Biochemist: The target is a putative superinfection exclusion protein, or possibly one domain of it, and the design is a 92-residue minibinder.

Target sequence: MNKLKFRVWHVPQIPMPSFNVEVPTYEEAVRLKDALGLYDLFQLEHNVKPDYSNMNGIQVFDYSLSKQDMIDMELEDAWVDFDDEYDLADMIQHMVDTGFISPEYATEHVSPGMIDAGKEVLLNVPGGEIEEQSDQAVADIFRAMVKVQQEERE

Starting design: DDLFDLLDDDDDEDDSEENPDIIIAFLILALLRKLIRELRRKLREGGDEESAAILRPIRRIYRRVARYLQERYPNNPQVQDLIQWLLRRRRR

This is the structural model for those sequences.
Amino acid sequence: MNKLKFRVWHVPQIPMPSFNVEVPTYEEAVRLKDALGLYDLFQLEHNVKPDYSNMNGIQVFDYSLSKQDMIDMELEDAWVDFDDEYDLADMIQHMVDTGFISPEYATEHVSPGMIDAGKEVLLNVPGGEIEEQSDQAVADIFRAMVKVQQEERE
Amino acid sequence: DDLFDLLDDDDDEDDSEENPDIIIAFLILALLRKLIRELRRKLREGGDEESAAILRPIRRIYRRVARYLQERYPNNPQVQDLIQWLLRRRRR
């Protein structure tokens, strides 16, 4: 049984290397991340630094990654982004904001029903079969989402 | 069957802005990321054994779809930007 552990990464000024701090809980990661960001702003406000160009985030240690997995995926370590800040609406809005899809397409062709259909497919595959049939699982998700998309346009 | 045969069954290999196959592939990535987040939350709250068992295959699927999009559309800046946004956390 592996306990979750978290790491804050913080680049105080791009392109500096990342300052990484391991913390035992997500709450501590959030507080540390926010404090580091505020400290950069404090430094800017008091003329310690001439501009403000930072990046940061929270990582979680993925115990499921083998050494071979990391080689195959070109990962340096098993610390992976802990992405609590994305949801589907944020993804769709980003696609619209960058011009990847039109606002009309997002309204007419992307719906919660599509996501519900895809989620239902994935949740009905037993865990062991997901690993062995991963390509088939994604194909089934794709087909279910396309089917709902087409039905909602008719 | 290979997943990517299903994604490549028609003539929309061009870099059109509203290619529905590409759009749905990114929606699959968003779905998988949401499920990864939910599984990690469940592990944090009680170490659900089923959640631990399926986290690795779901992450593997996630990365395979992302890698496919990167390799299939290497010269499409909108696809590459969206993959970078999705795979890397950005400060807002």

What is the site like?

Structural biologist: It is largely helical, with hydrophobic target residues such as Met91, Phe100, Val138 and Phe142, and an acidic loop around Asp84. Every structure and binding effect here comes from computation, not measurement. Each variant is compared with the reference, the best design so far.

Biochemist: What happens on mutating the binder's leucine 3 to tyrosine?

Structural biologist: Predicted binding is weaker. Leu3, in the first helix, rests against the target's Asp135 and Val138. The variant has no reliable pose, so I can only suspect that the larger ring fits poorly.

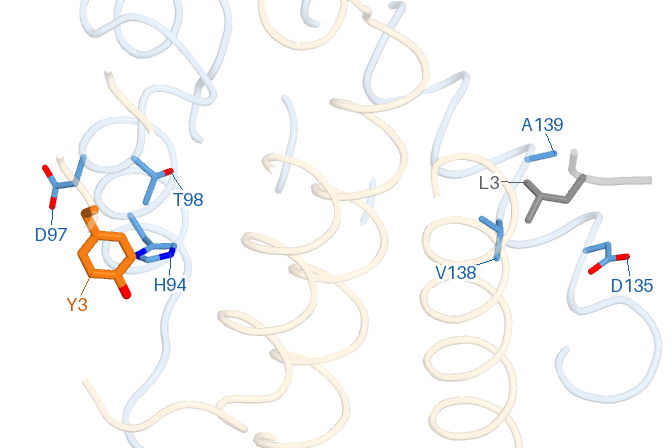
Leucine 3 to tyrosine, overlaid on the reference pose near the target's Asp135, Val138 and Ala139, with the old side chain gray, the new one orange and target residues blue. Only one of the repeated predictions is pictured each time, with dashes for its possible hydrogen bonds; the text follows the consensus of the predictions, so the two can differ.

Biochemist: And proline 57 to alanine, in the third helix?

Structural biologist: Predicted affinity is about the same. Pro57 touches the target's Ile130 and Glu131, while alanine keeps only Ile130. The binder shifts, gaining some contacts and losing others, perhaps in equal measure. Proline stays.

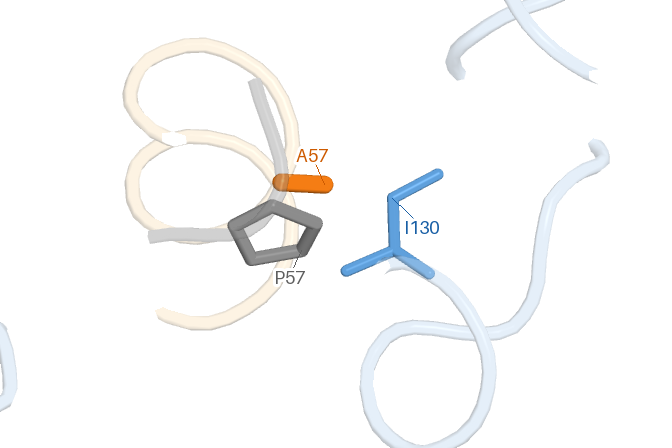
Proline 57 to alanine, beside the target's Ile130.

Biochemist: What about arginine 37 to tyrosine, in the second helix?

Structural biologist: The calculation has no real preference. Arg37 lies against the target's Asp84 and hydrogen-bonds to the backbone of Asp84 and Tyr86. Tyrosine gives up those bonds but packs against Asp84 and Glu85, which may compensate. Arginine is retained.

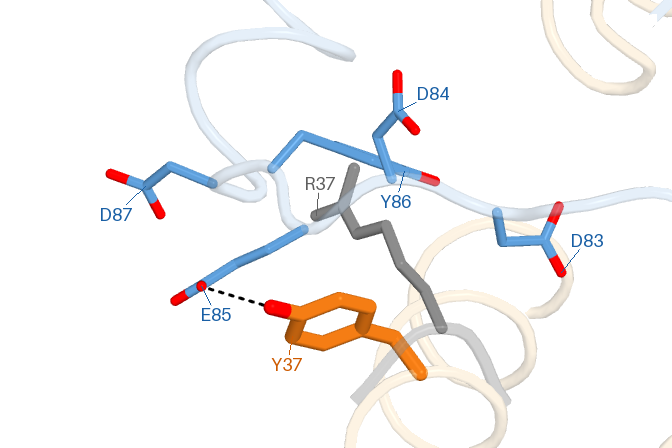
Arginine 37 to tyrosine, with target residues Asp83 through Asp87.

Biochemist: Suppose leucine 82 to phenylalanine is paired with tryptophan 85 to threonine, both in the fourth helix.

Structural biologist: That variant is less likely to bind, by the model. In the reference, Leu82 meets the target's Met91, Met95 and Phe100, while Trp85 covers Tyr86, Met91 and His94 and hydrogen-bonds to the histidine. No dependable pose emerges for the variant. Losing the broad indole could be costly, as could crowding at position 82, but the pair cannot be separated. Neither is kept.

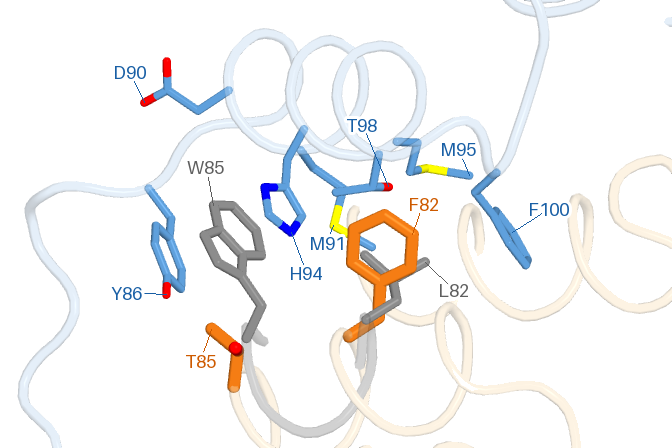
Leucine 82 to phenylalanine and tryptophan 85 to threonine, overlaid on the reference pose near the target's Tyr86, Met91, His94, Met95 and Phe100.

Biochemist: How does leucine 35 to arginine fare?

Structural biologist: Predicted binding is stronger, and this becomes the reference. Leu35, in the second helix, contacts the target's Lys119 and Leu122, whereas arginine lies against Leu122 and Leu123. Its long aliphatic stem plausibly packs on the leucines while its charged tip stays solvated. Along the same helix, Ile24, Leu27 and Ala30 gain the target's Met114, Ile92 and Leu88 respectively, although Leu31 loses Lys119.

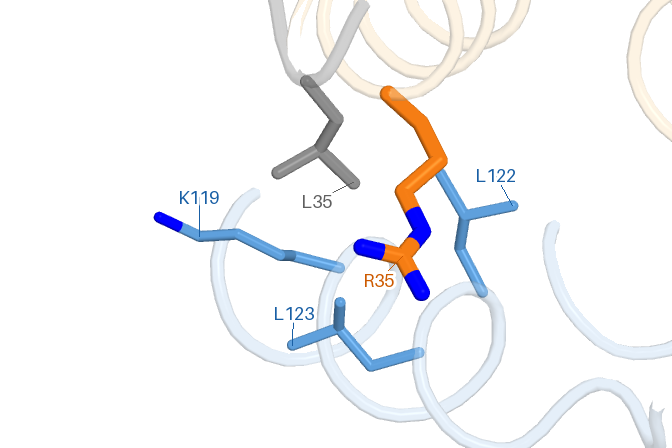
Leucine 35 to arginine, with the target's Lys119, Leu122 and Leu123.

Biochemist: What does leucine 3 to tyrosine do in this background?

Structural biologist: The modelled interface deteriorates, so leucine stays. Here Leu3 sits on the target's Val138 and Phe142, while tyrosine lies against Asp135 and Ala139 instead. The binder's Arg33 also loses the target's Tyr86. Trading a hydrophobic patch for a partly charged surface is a likely cost.

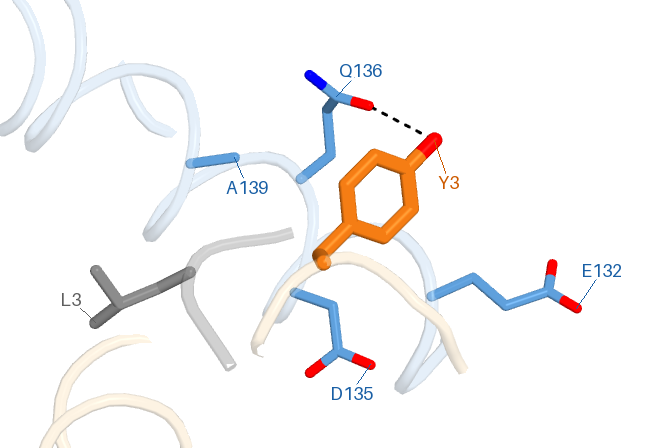
Leucine 3 to tyrosine, near the target's Glu132, Asp135, Gln136 and Ala139.

Biochemist: And isoleucine 28 to methionine?

Structural biologist: It is disfavored by the calculation and set aside. Ile28, in the second helix, nestles against the target's Ile141, Phe142 and Met145. Methionine keeps Ile141 and Phe142 but exchanges Met145 for Val138, and the target's Met95 swaps partners from the binder's Ile23 to Phe26. The contacts alone hardly explain the result, though a rigid, branched side chain may fill this spot better than a flexible one.

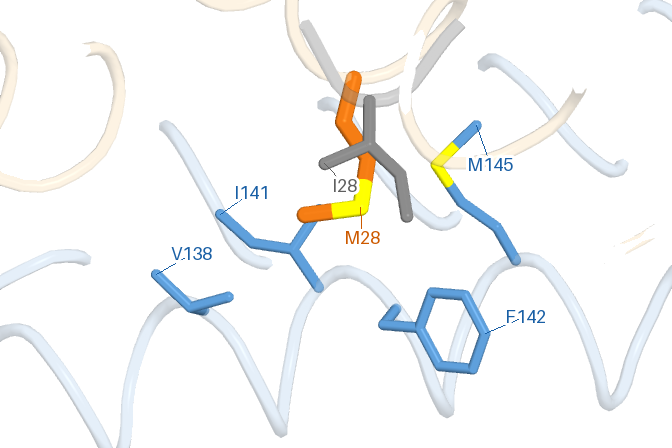
Isoleucine 28 to methionine, among the target's Val138, Ile141, Phe142 and Met145.

Biochemist: What comes of isoleucine 23 to threonine together with leucine 82 to asparagine?

Structural biologist: Predicted affinity is higher, and both enter the reference. Thr23, in the second helix, preserves isoleucine's contacts with the target's Met95, Ile101 and Tyr105. Asn82 touches Met91, where leucine in the reference touches Met95 and Phe100. Elsewhere, the binder's Pro20 reaches Tyr105, its Leu43 reaches Met73, and its Arg44 forms a salt bridge with Asp62. Less hydrophobic side chains may let the helices settle differently, but neither mutation can be credited alone.

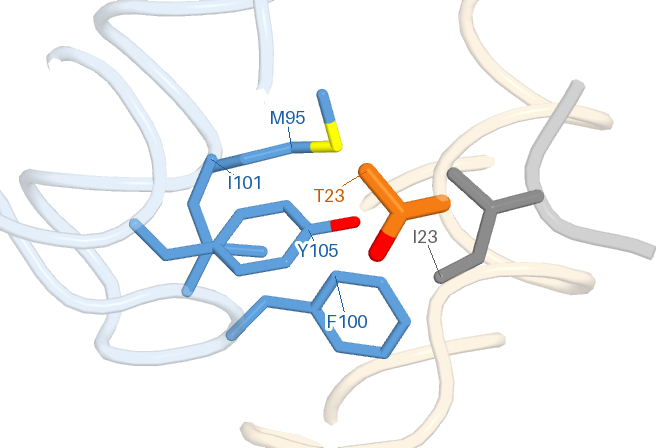
Isoleucine 23 to threonine, with the target's Met95, Phe100, Ile101 and Tyr105.

Biochemist: Does arginine 56 to lysine matter?

Structural biologist: Predicted binding is essentially unchanged. Arg56, in the third helix, leans on the target's Glu74, while lysine only grazes Ser64. The binder moves, with its Arg44 gaining a salt bridge to the target's Glu27 and its Arg33 losing a hydrogen bond to Tyr86. Those changes may offset each other, and arginine remains.

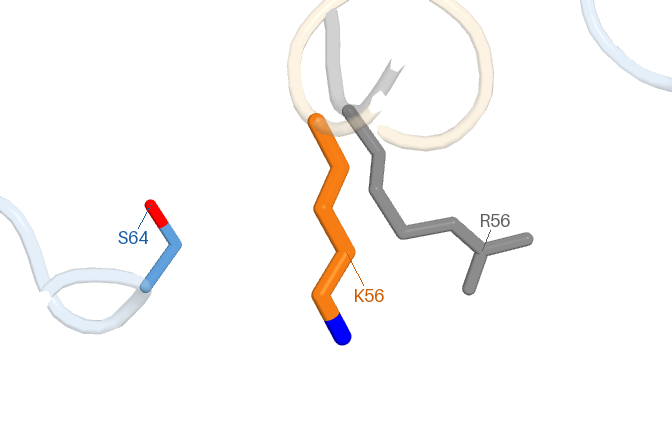
Arginine 56 to lysine, near the target's Ser64.

Biochemist: How about proline 20 to asparagine with alanine 30 to valine, both in the second helix?

Structural biologist: The modelled interface improves, and the pair is carried forward. Pro20 simply packs against the target's Tyr105; asparagine keeps that contact and hydrogen-bonds to Tyr105 and Gln149, which proline's side chain cannot do. Ala30 touches Met91 in the reference, while the bulkier valine reaches Leu88 too. The binder's Asn82 also gains Met95 and a hydrogen bond to Thr98, though some packing on Ile101, Phe100 and Glu74 is lost. Either mutation, or both, could be responsible.

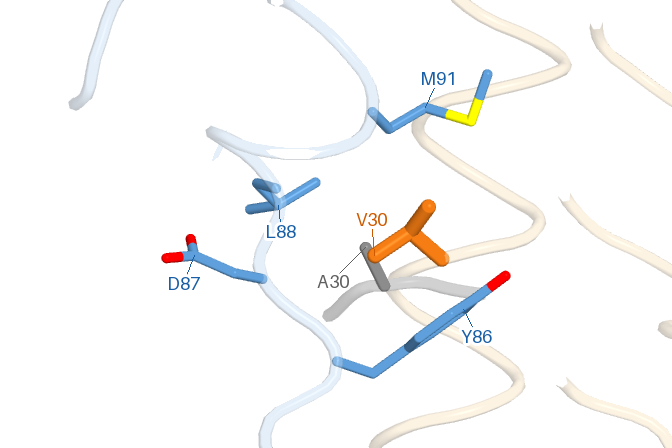
Alanine 30 to valine, with the target's Tyr86, Asp87, Leu88 and Met91.

Biochemist: What of serine 16 to aspartate?

Structural biologist: The variant is about as likely to bind, by the model, and is not adopted. The pose shifts, but neither residue, early in the second helix, makes lasting contact with the target. The added charge presumably faces solvent.

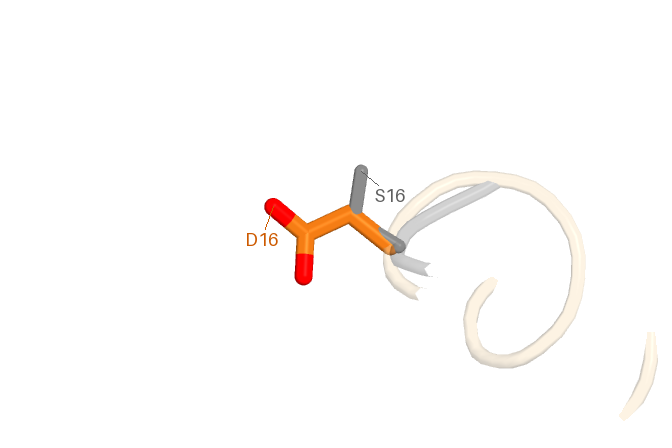
Serine 16 to aspartate, with no target residue near enough to draw.

Biochemist: And lysine 34 to arginine, further along that helix?

Structural biologist: Predicted affinity holds level, so lysine stays. Lys34 has no consistent partner, and arginine brings its positive charge near the target's Lys119. The binder's Arg60 picks up Glu131, but there is no evident net benefit.

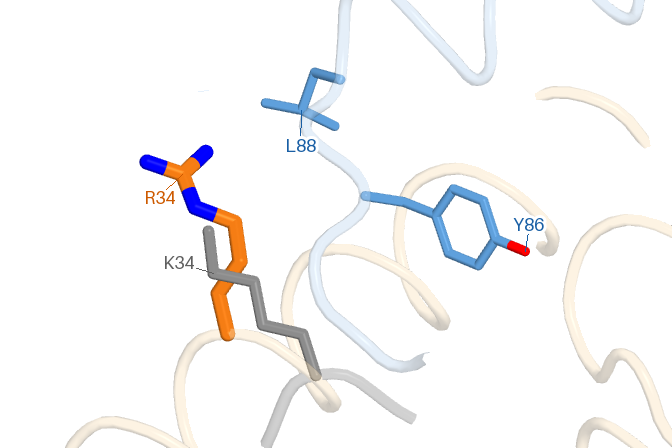
Lysine 34 to arginine, near the target's Tyr86 and Leu88.

Biochemist: What does arginine 92 to histidine do at the binder's C terminus?

Structural biologist: The calculation neither favors nor disfavors it. Arg92 sits near the like charge of the target's Lys33, whereas histidine just brushes Asp84. Any repulsion relieved at this loop end seems unimportant, and the reference stands.

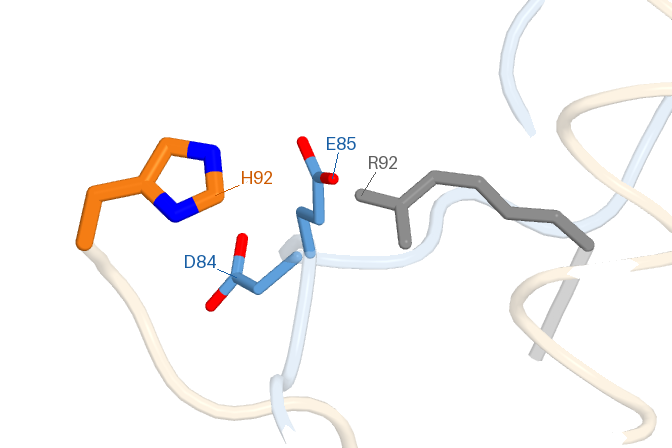
Arginine 92 to histidine, near the target's Asp84 and Glu85.

Biochemist: How does glutamate 45 to tyrosine turn out?

Structural biologist: The modelled interface is of similar quality, and glutamate is kept. Glu45, in the second helix, has no persistent contact, while tyrosine rests on the target's Glu76. The binder repositions, with Arg37 forming a salt bridge to the target's Glu85 and Arg40 reaching Trp9 and Met55. Why these additions bring no advantage is unclear.

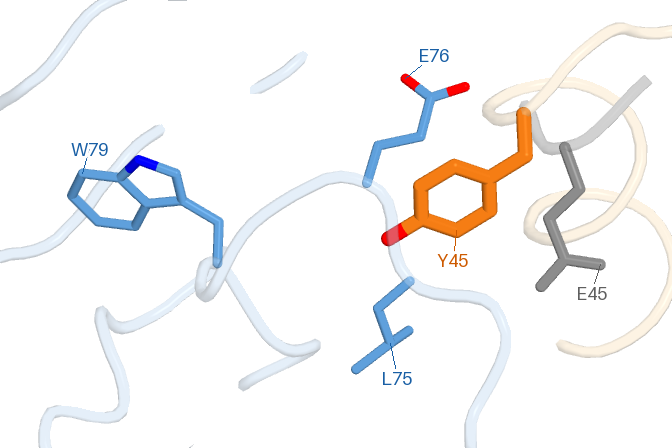
Glutamate 45 to tyrosine, beside the target's Leu75, Glu76 and Trp79.

Biochemist: And arginine 40 to lysine, in the same helix?

Structural biologist: Predicted binding is stronger, and the mutation is kept. In the reference, Arg40 has no stable hold on the target. Lysine packs against the target's Trp9 and Met55 and hydrogen-bonds to the backbone of Asn56. The binder's Leu43 gains Met55 as well, while its Arg33 packs on Glu85 and its Arg37 forms a salt bridge there. Similar contacts accompany Tyr45 without benefit, so the compact amine reaching the backbone may be what matters.

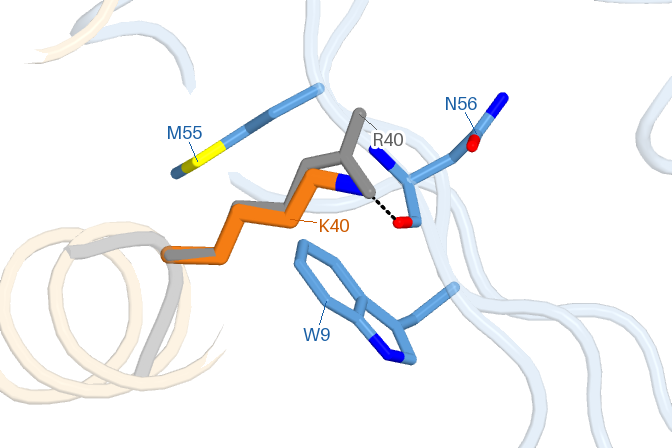
Arginine 40 to lysine, with the target's Trp9, Met55 and Asn56.

Biochemist: Which design is best overall?

Structural biologist: That one, which adds Asn20, Thr23, Val30, Arg35, Lys40 and Asn82 to the starting design. Its predicted binding is far stronger than at the start, and its interface is modelled with confidence.

Final design: DDLFDLLDDDDDEDDSEENNDITIAFLILVLLRKRIRELKRKLREGGDEESAAILRPIRRIYRRVARYLQERYPNNPQVQDNIQWLLRRRRR

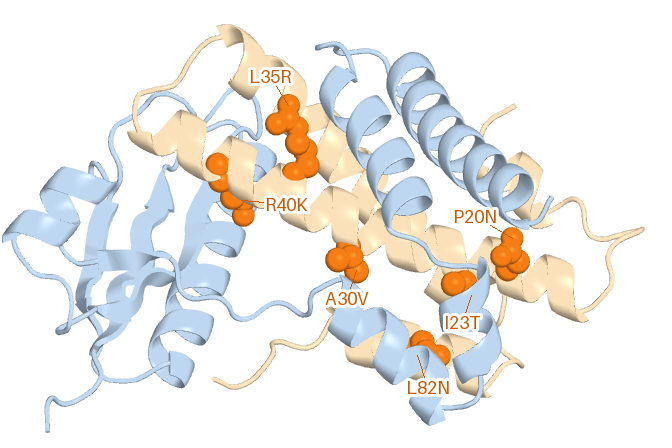
The final complex, with the target pale blue, the binder pale orange and side chains that differ from the start as orange spheres.

Biochemist: So what does this target want from a binder?

Structural biologist: The predictions favor a hydrophobic core along the second helix, with the binder's Ile24, Phe26, Leu27, Ile28, Val30 and Leu31 covering the target's Leu88, Met91, Met95, Phe142 and Met145. Leu3 adds aliphatic packing on Val138 and Phe142, and Trp85 lays a broad ring against Tyr86 and His94.

Around that core, they favor long basic side chains on the binder: Arg35 against the target's Leu122 and Leu123, and Lys40 by Trp9, Met55 and Asn56. Small polar residues suit binder positions 20, 23 and 82, although these, like Val30, are supported only in pairs. The binder's Arg37 pairs with the acidic loop, but tyrosine does about as well in an earlier background, and the mutations at 16, 34, 45, 56, 57 and 92 make little difference. The calculations argue against tyrosine at 3, methionine at 28, and phenylalanine at 82 combined with threonine at 85.